# Reshaping a nanobody against UPF0235 protein HRbin37_00470

The target is the bacterial UPF0235 protein HRbin37_00470: MPDPAEYFITKVIVQPKSTRDEIAGYENETLRVRVTSPPQQGKANERLREVIAREFKIPKSQVKILKGEKTRIKKILIQGITEDLFKSYIAKIAK

Our starting binder is a nanobody, numbered sequentially along its chain: DVQLVESGGGLVQPGGSLRLSCAASESILHLLTMAWYRQGPGEQRELVAVIDTDGDTAYADSVKGRFTISRDNAKNMVYLLMSNLRPEDTAVYYCNRQNRDPWGQGTQVTVSS

Backbone model:
Amino acid sequence: MPDPAEYFITKVIVQPKSTRDEIAGYENETLRVRVTSPPQQGKANERLREVIAREFKIPKSQVKILKGEKTRIKKILIQGITEDLFKSYIAKIAK
Amino acid sequence: DVQLVESGGGLVQPGGSLRLSCAASESILHLLTMAWYRQGPGEQRELVAVIDTDGDTAYADSVKGRFTISRDNAKNMVYLLMSNLRPEDTAVYYCNRQNRDPWGQGTQVTVSS
Repeated sequence: MPDPAEYFITKVIVQPKSTRDEIAGYENETLRVRVTSPPQQGKANERLREVIAREFKIPKSQVKILKGEKTRIKKILIQGITEDLFKSYIAKIAK
Repeated sequence: DVQLVESGGGLVQPGGSLRLSCAASESILHLLTMAWYRQGPGEQRELVAVIDTDGDTAYADSVKGRFTISRDNAKNMVYLLMSNLRPEDTAVYYCNRQNRDPWGQGTQVTVSS
């Protein structure tokens, strides 16, 4: 069960206007995420939070943007997961 | 190993403000992501605000726009400025690094008319 007091912070590169919503990879300590929404302020951020929440099986409210709200390179906080759980999810994607 | 002491709590009217302080026994806070948590009676501790080593912040939705976390690395302090306080903000507030033992005693905030 996720512990809401736990969290993990990571950099993200967002690719808007993609054909699919997905985590596309993790390299150089940066998570690459494709979103179908346009890049307009707010829409890509909300879709990013939805994609992360879906993939890590947490509520959307537990995904927060620390930096880069108006840029494609962001820093996010993922509440309810540990570093170990994050890395295990990423290992599945890299296969 | 690092002891944390929270202070600055008290009784305040709705709409009021308080600044909480977090002091550490050793000058290591500049190396750590730090957070404020709160716990109401019979409730689970919940994450309120986070500040990382670069000074970037995140907040629980319930406090965003009203609370500000900050750090002063020279003084080895972390702060939580609480504005526009509401009765639902009543809780014991704790600072901690990523939900790790040991916890301090916390500081009580009571918002009551």

Every structure and binding effect here is computed rather than measured.

## 1. Ala58→Gly and Asp101→Pro

With Ala58→Gly and Asp101→Pro on the binder, predicted affinity roughly matches the starting design, which remains the running best. In CDR2, Ala58 rests against target Lys64 and Leu66, while glycine only grazes Leu66 and Leu77. Position 101, in CDR3, has no lasting contact either way. A new backbone hydrogen bond from binder Leu47 to target Pro4 may offset the lost packing.

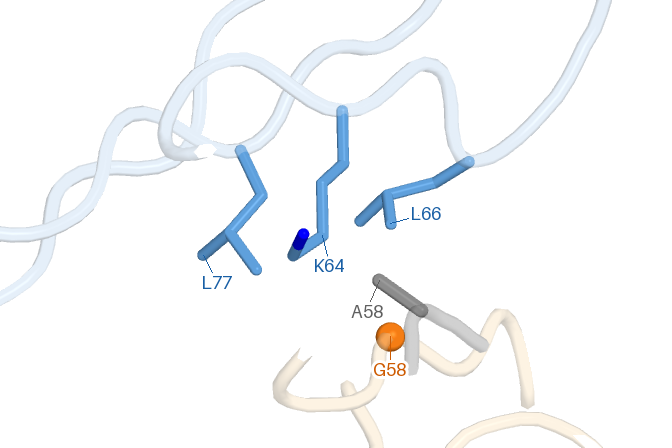
Ala58→Gly near target Lys64, Leu66 and Leu77, with the old side chain gray, the new one orange and target residues blue. Only one of the repeated predictions is pictured each time, with dashes for its possible hydrogen bonds; the text goes by what most predictions agree on, which may be fewer bonds.

## 2. Asp52→Ser and Asn99→Asp

The predicted binding call for Asp52→Ser with Asn99→Asp is a large loss. CDR2's Asp52 forms a salt bridge with target Lys75, and CDR3's Asn99 hydrogen-bonds to target Glu6. This candidate has no reliable pose, so we can only infer that removing an attraction and putting acid beside acid could both hurt.

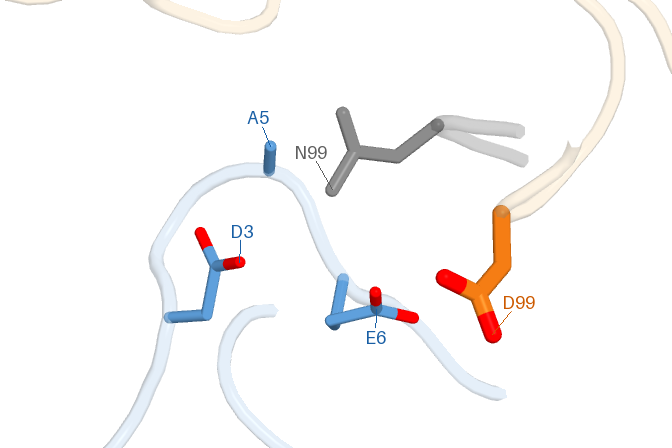
Asn99→Asp laid onto the earlier pose, near target Asp3, Ala5 and Glu6.

## 3. Thr33→Tyr and Asn99→His

With Thr33→Tyr and Asn99→His, the binder's modelled hold loosens sharply. Thr33, in CDR1, normally leans on target Tyr7. Both replacements are bulkier rings that may not fit, but without a trustworthy pose we cannot tell which matters.

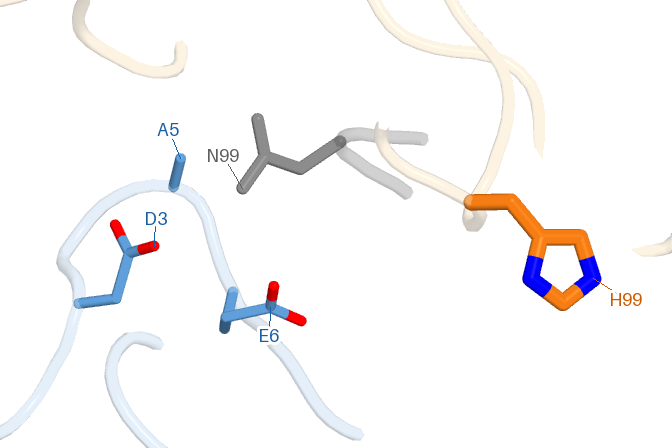
Asn99→His laid onto the earlier pose, near target Asp3, Ala5 and Glu6.

## 4. Ala35→Pro and Asp56→Ser

Introducing Ala35→Pro and Asp56→Ser raises predicted affinity, and this candidate becomes the running best. In CDR1, proline's ring settles against target Tyr7, which alanine hardly reaches. In CDR2, serine keeps target Leu66 but gives up aspartate's contact with Lys67 and salt bridge to Lys75.

Around them, binder Asp54 pairs with target Lys67, and binder Glu46 and Leu47 engage target Pro4, although binder Gln98 leaves target Tyr7. The gain may come from this whole rearrangement, and neither swap gets sole credit.

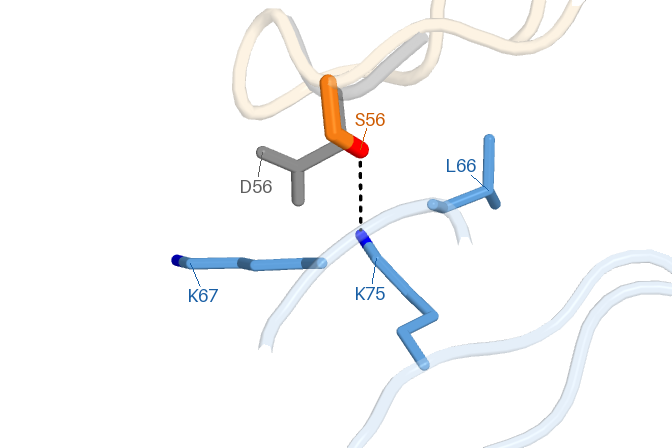
Asp56→Ser near target Leu66, Lys67 and Lys75.

## 5. Tyr59→Phe and Asn99→Asp

With Tyr59→Phe and Asn99→Asp, predicted affinity falls relative to the running best. CDR2's position 59 keeps its backbone hydrogen bond to target Lys64. Asn99, however, now touches target Ala5 and hydrogen-bonds to Asp3 and Glu6, and aspartate loses all of that. Repulsion from this acidic loop is a likely explanation.

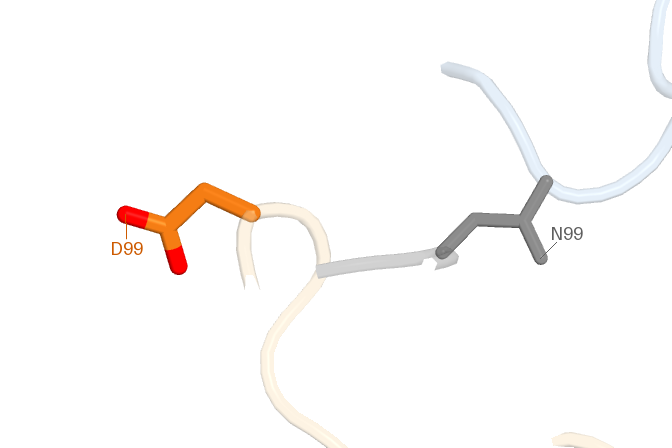
Asn99→Asp, with the old binder laid onto the new pose and no target residue close enough to draw.

## 6. Thr57→Gly and Tyr59→Asp

The computed binding call for Thr57→Gly with Tyr59→Asp is a gain, and we carry both CDR2 swaps forward. Position 57 only brushes target Leu66, before and after. Asp59 keeps the backbone hydrogen bond to target Lys64 and adds a salt bridge, taking over from the binder's framework Asp61. That residue now meets Ser61 and Gln62 in a target helix. The wider interface plausibly helps, and glycine's flexibility may contribute.

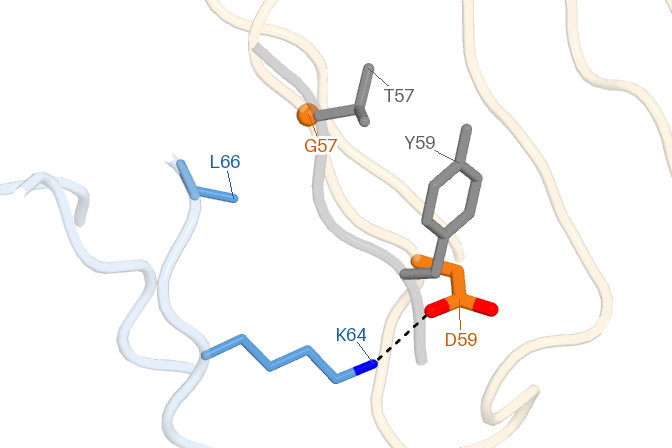
Tyr59→Asp and Thr57→Gly near target Lys64 and Leu66.

## 7. Ser56→Tyr and Gly57→Ala

With Ser56→Tyr and Gly57→Ala, the predicted hold loosens. Tyrosine reaches target Lys67 as well as Leu66, while position 57 stays marginal. But binder Asp54 loses its salt bridge to Lys67, and binder Asp61 leaves target Gln62. The ring may be displacing a more useful partner for that lysine.

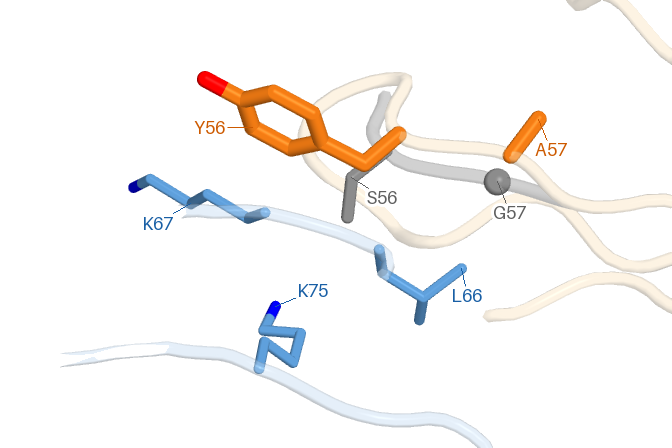
Ser56→Tyr and Gly57→Ala near target Leu66, Lys67 and Lys75.

## 8. Met34→Ile and Asp101→Pro

Introducing Met34→Ile and Asp101→Pro raises computed affinity, giving a new running best. Neither position, in CDR1 and CDR3 respectively, touches the target consistently before or after, so the contacts offer no explanation. Both replacements could stiffen the binder. Pro101 appeared in candidate 1 without a gain, but in different company, so we cannot divide the credit.

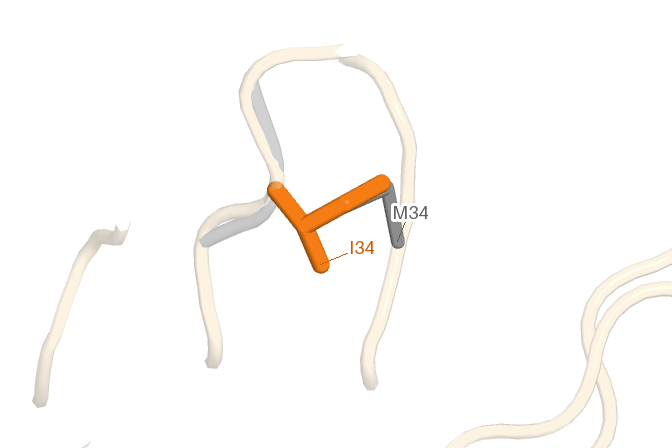
Met34→Ile, with no target residue close enough to draw.

## 9. Ser56→Ile and Asn99→Gly

With Ser56→Ile and Asn99→Gly, predicted affinity drops far below the running best. Isoleucine lies against target Leu66 just as serine does, finding no new partner. Glycine has no side chain to replace Asn99's packing against target Ala5 and Glu6 or its hydrogen bond to Glu6, which is the likelier cost.

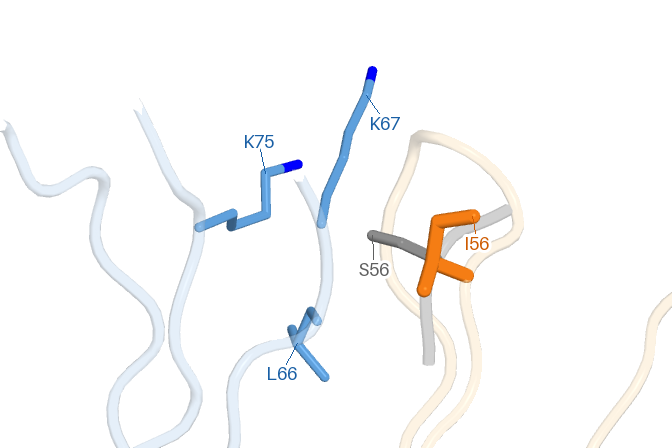
Ser56→Ile near target Leu66, Lys67 and Lys75.

## 10. Thr33→Ile and Pro35→Leu

The modelled binding call for Thr33→Ile with Pro35→Leu is a heavy loss. Both CDR1 positions still meet target Tyr7, but the pose shifts. Despite new contacts with target Arg49, Lys64 and Lys75, the binder's framework residues Gln44, Glu46 and Leu47 let go of target Pro4. Extra bulk at Tyr7 may lever the binder out of place.

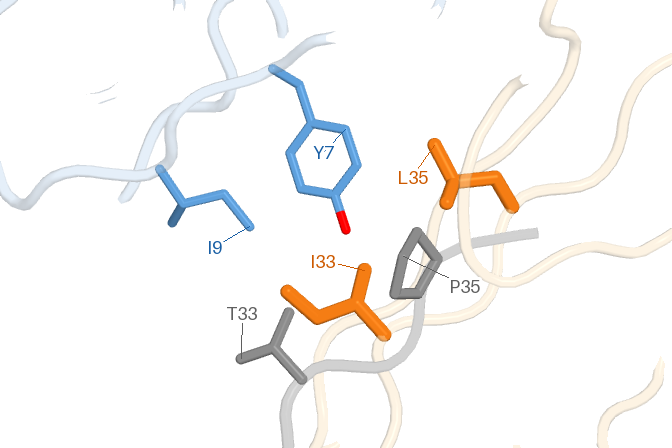
Thr33→Ile and Pro35→Leu near target Tyr7 and Ile9.

## 11. Pro35→Met and Ala58→Pro

With Pro35→Met and Ala58→Pro, the predicted hold loosens greatly, and no dependable pose emerges. Methionine puts a long chain where proline sits against target Tyr7. Ala58 only skims target Lys64, Leu66 and Leu77, but proline could distort the backbone there. Either explanation is conjecture.

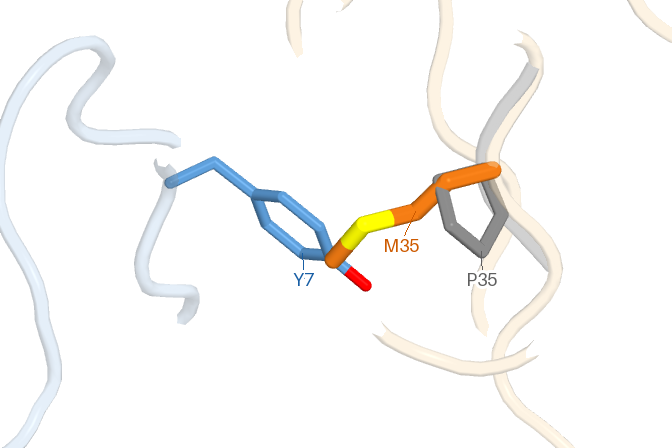
Pro35→Met laid onto the earlier pose, near target Tyr7.

## 12. Asp59→Glu and Asn99→Gln

Introducing Asp59→Glu and Asn99→Gln lowers predicted affinity steeply. Each swap keeps the chemistry and adds a single methylene. Yet Glu59 loses both the salt bridge and the backbone hydrogen bond to target Lys64, and Gln99 moves from target Ala5 and Glu6 to Tyr7. Binder Asp61 also loses target Gln62 and Gln79. Length seems to matter along with polarity.

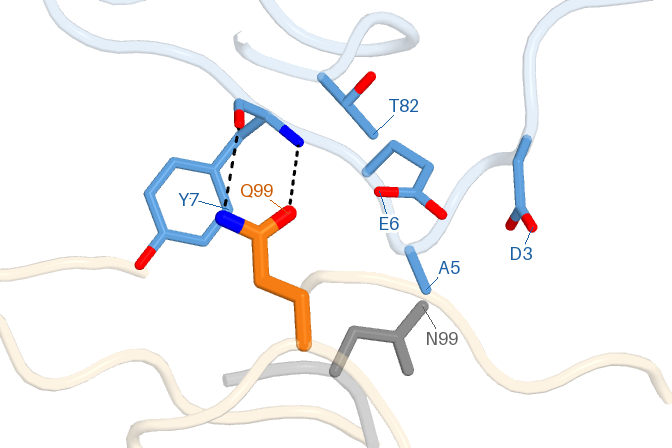
Asn99→Gln near target Asp3, Ala5, Glu6 and Tyr7.

## 13. Ala58→Leu and Asn99→Ser

With Ala58→Leu and Asn99→Ser, computed affinity falls well below the running best. Leucine presses more closely against target Lys64 and Leu66. Serine keeps target Ala5 and the hydrogen bond to Glu6, but no longer lies against Glu6, and binder Asp61 leaves target Gln62. These modest changes do not fully explain so large a drop, though crowding at 58 is possible.

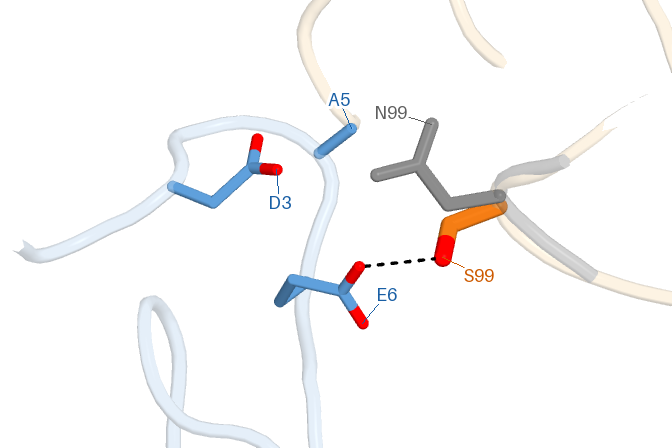
Asn99→Ser near target Asp3, Ala5 and Glu6.

## 14. Pro35→Ala and Gln98→Met

The predicted binding call for Pro35→Ala with Gln98→Met is essentially no change, so the running best stays. Alanine loses target Tyr7, while methionine at CDR3's previously idle position 98 reaches Tyr7 and Leu77. The pose shifts, trading contacts at target Pro4 and Ala5 for others at Lys64, Leu66 and Lys75. The gains and losses appear to cancel.

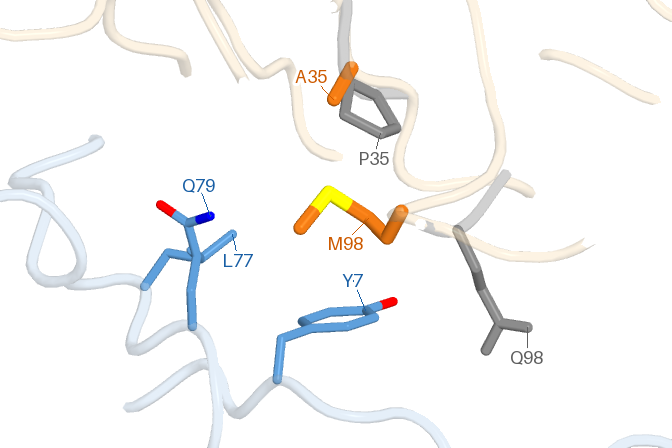
Gln98→Met and Pro35→Ala near target Tyr7, Leu77 and Gln79, with the old binder laid onto the new pose.

## 15. Thr33→Val and Ala58→Lys

With Thr33→Val and Ala58→Lys, the modelled hold loosens considerably. Valine has threonine's shape without the hydroxyl, and it keeps target Tyr7. Lysine rests on target Leu66, and binder Asp61 loses target Gln62. A long, positive side chain near target Lys64 looks unfavorable, although valine's effect is not isolated.

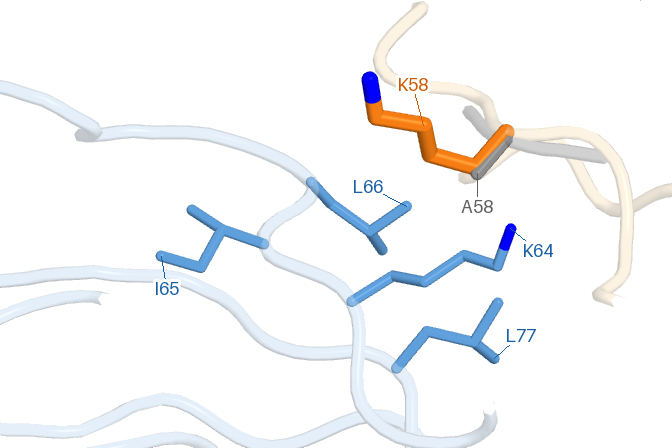
Ala58→Lys near target Lys64, Ile65, Leu66 and Leu77.

## 16. Pro35→Ala and Asp59→Tyr

Introducing Pro35→Ala and Asp59→Tyr, both returns to starting residues, lowers predicted affinity by a wide margin. Alanine still touches target Tyr7 here. Tyrosine keeps the backbone hydrogen bond to target Lys64 but cannot form the salt bridge, and binder Asp61 returns to that lysine, leaving the target's helix. Since Ala35 was tolerated alongside Met98, suspicion leans toward position 59.

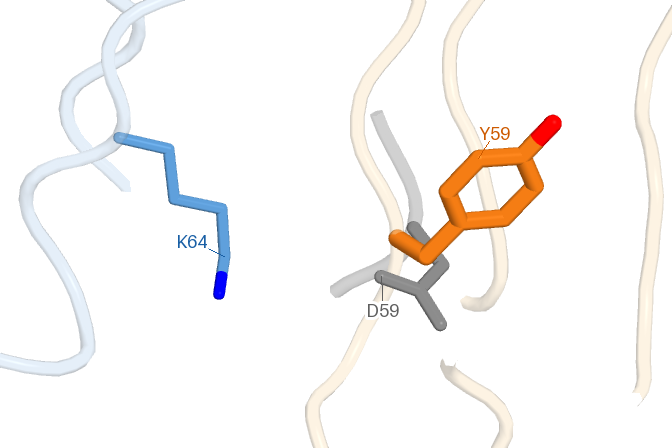
Asp59→Tyr near target Lys64.

## 17. Asp52→Glu and Gly57→Glu

With Asp52→Glu and Gly57→Glu, predicted affinity decreases relative to the running best. Glu52 keeps the salt bridge to target Lys75 and adds packing against it and Ile9, while Glu57 hardly reaches target Leu66. Binder Ser56 gains a hydrogen bond to Lys75, and binder Asp61 loses target Gln62. The contacts leave the decline largely unexplained, though CDR2 may miss glycine's flexibility.

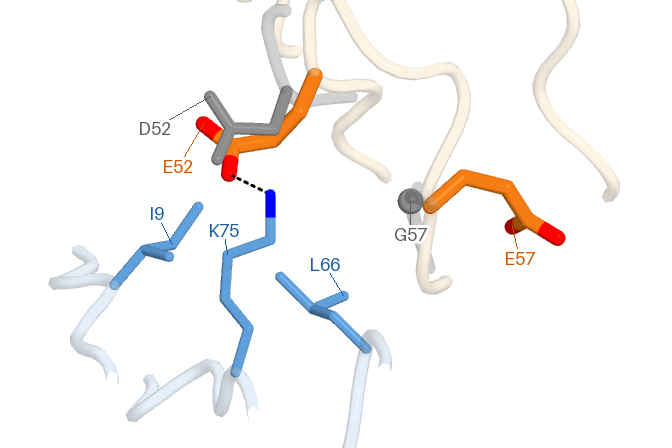
Asp52→Glu and Gly57→Glu near target Ile9, Leu66 and Lys75.

## 18. Val50→Ala and Asp52→Thr

The computed binding call for Val50→Ala with Asp52→Thr is a large loss, with no convincing pose. CDR2's Val50 normally nestles among target Tyr7, Ile9 and Leu77, where alanine would probably leave a gap. Threonine, like serine earlier, lacks the charge to pair with target Lys75. Either swap could be responsible.

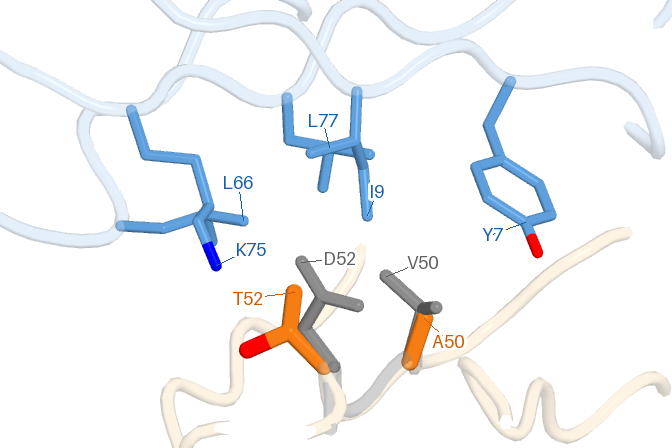
Val50→Ala and Asp52→Thr laid onto the earlier pose, near target Tyr7, Ile9, Leu66, Lys75 and Leu77.

## 19. Asp54→Gln and Ala58→Trp

With Asp54→Gln and Ala58→Trp, the predicted hold loosens drastically. In CDR2, glutamine offers only a hydrogen bond to target Lys75 in place of aspartate's salt bridges to Lys67 and Lys75. Tryptophan spreads across target Lys64, Leu66, Leu77 and Gln79, but the framework loses target Pro4. The added surface apparently cannot repay what is lost.

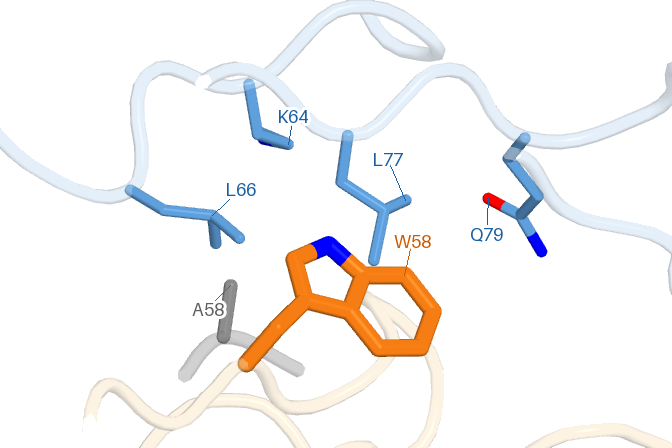
Ala58→Trp near target Lys64, Leu66, Leu77 and Gln79.

## What this target wants

The overall best is candidate 8, which carries Met34→Ile, Ala35→Pro, Asp56→Ser, Thr57→Gly, Tyr59→Asp and Asp101→Pro. It has a confidently modelled interface and is predicted to bind far better than the starting design.

Here is its sequence: DVQLVESGGGLVQPGGSLRLSCAASESILHLLTIPWYRQGPGEQRELVAVIDTDGSGADADSVKGRFTISRDNAKNMVYLLMSNLRPEDTAVYYCNRQNRPPWGQGTQVTVSS

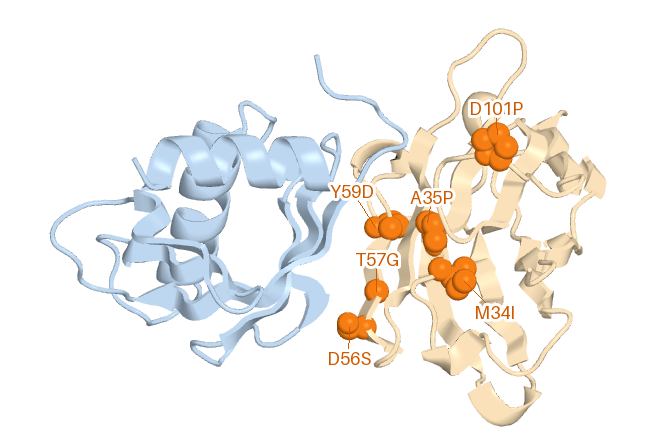
The whole final complex, with the target pale blue, the binder pale orange and side chains that differ from the start as orange spheres.

Our swaps all came in pairs, so each single-position preference is an inference. The predictions favor short acids facing the lysines on the target's strands: binder Asp52 at Lys75, Asp54 at Lys67 and Lys75, and Asp59 at Lys64. That last pairing seems to free binder Asp61 to reach target Ser61, Gln62 and Gln79.

Around target Tyr7, they favor compact side chains, namely binder Thr33, Pro35 and Val50. At the target's acidic N-terminal loop, they favor neutral Asn99 on the binder, since every candidate replacing it fares worse. The framework contributes too, with binder Tyr37, Gln44, Glu46 and Leu47 cradling target Pro4 and Ala5. The favored design also keeps Ile34 and Pro101, away from the contacts.

Near target Leu66, the predictions favor small residues: binder Ser56, Gly57 and Ala58. They argue against adding bulk there or at binder positions 33 and 35, against neutralizing or lengthening the lysine-facing aspartates, and against placing an acid opposite target Glu6.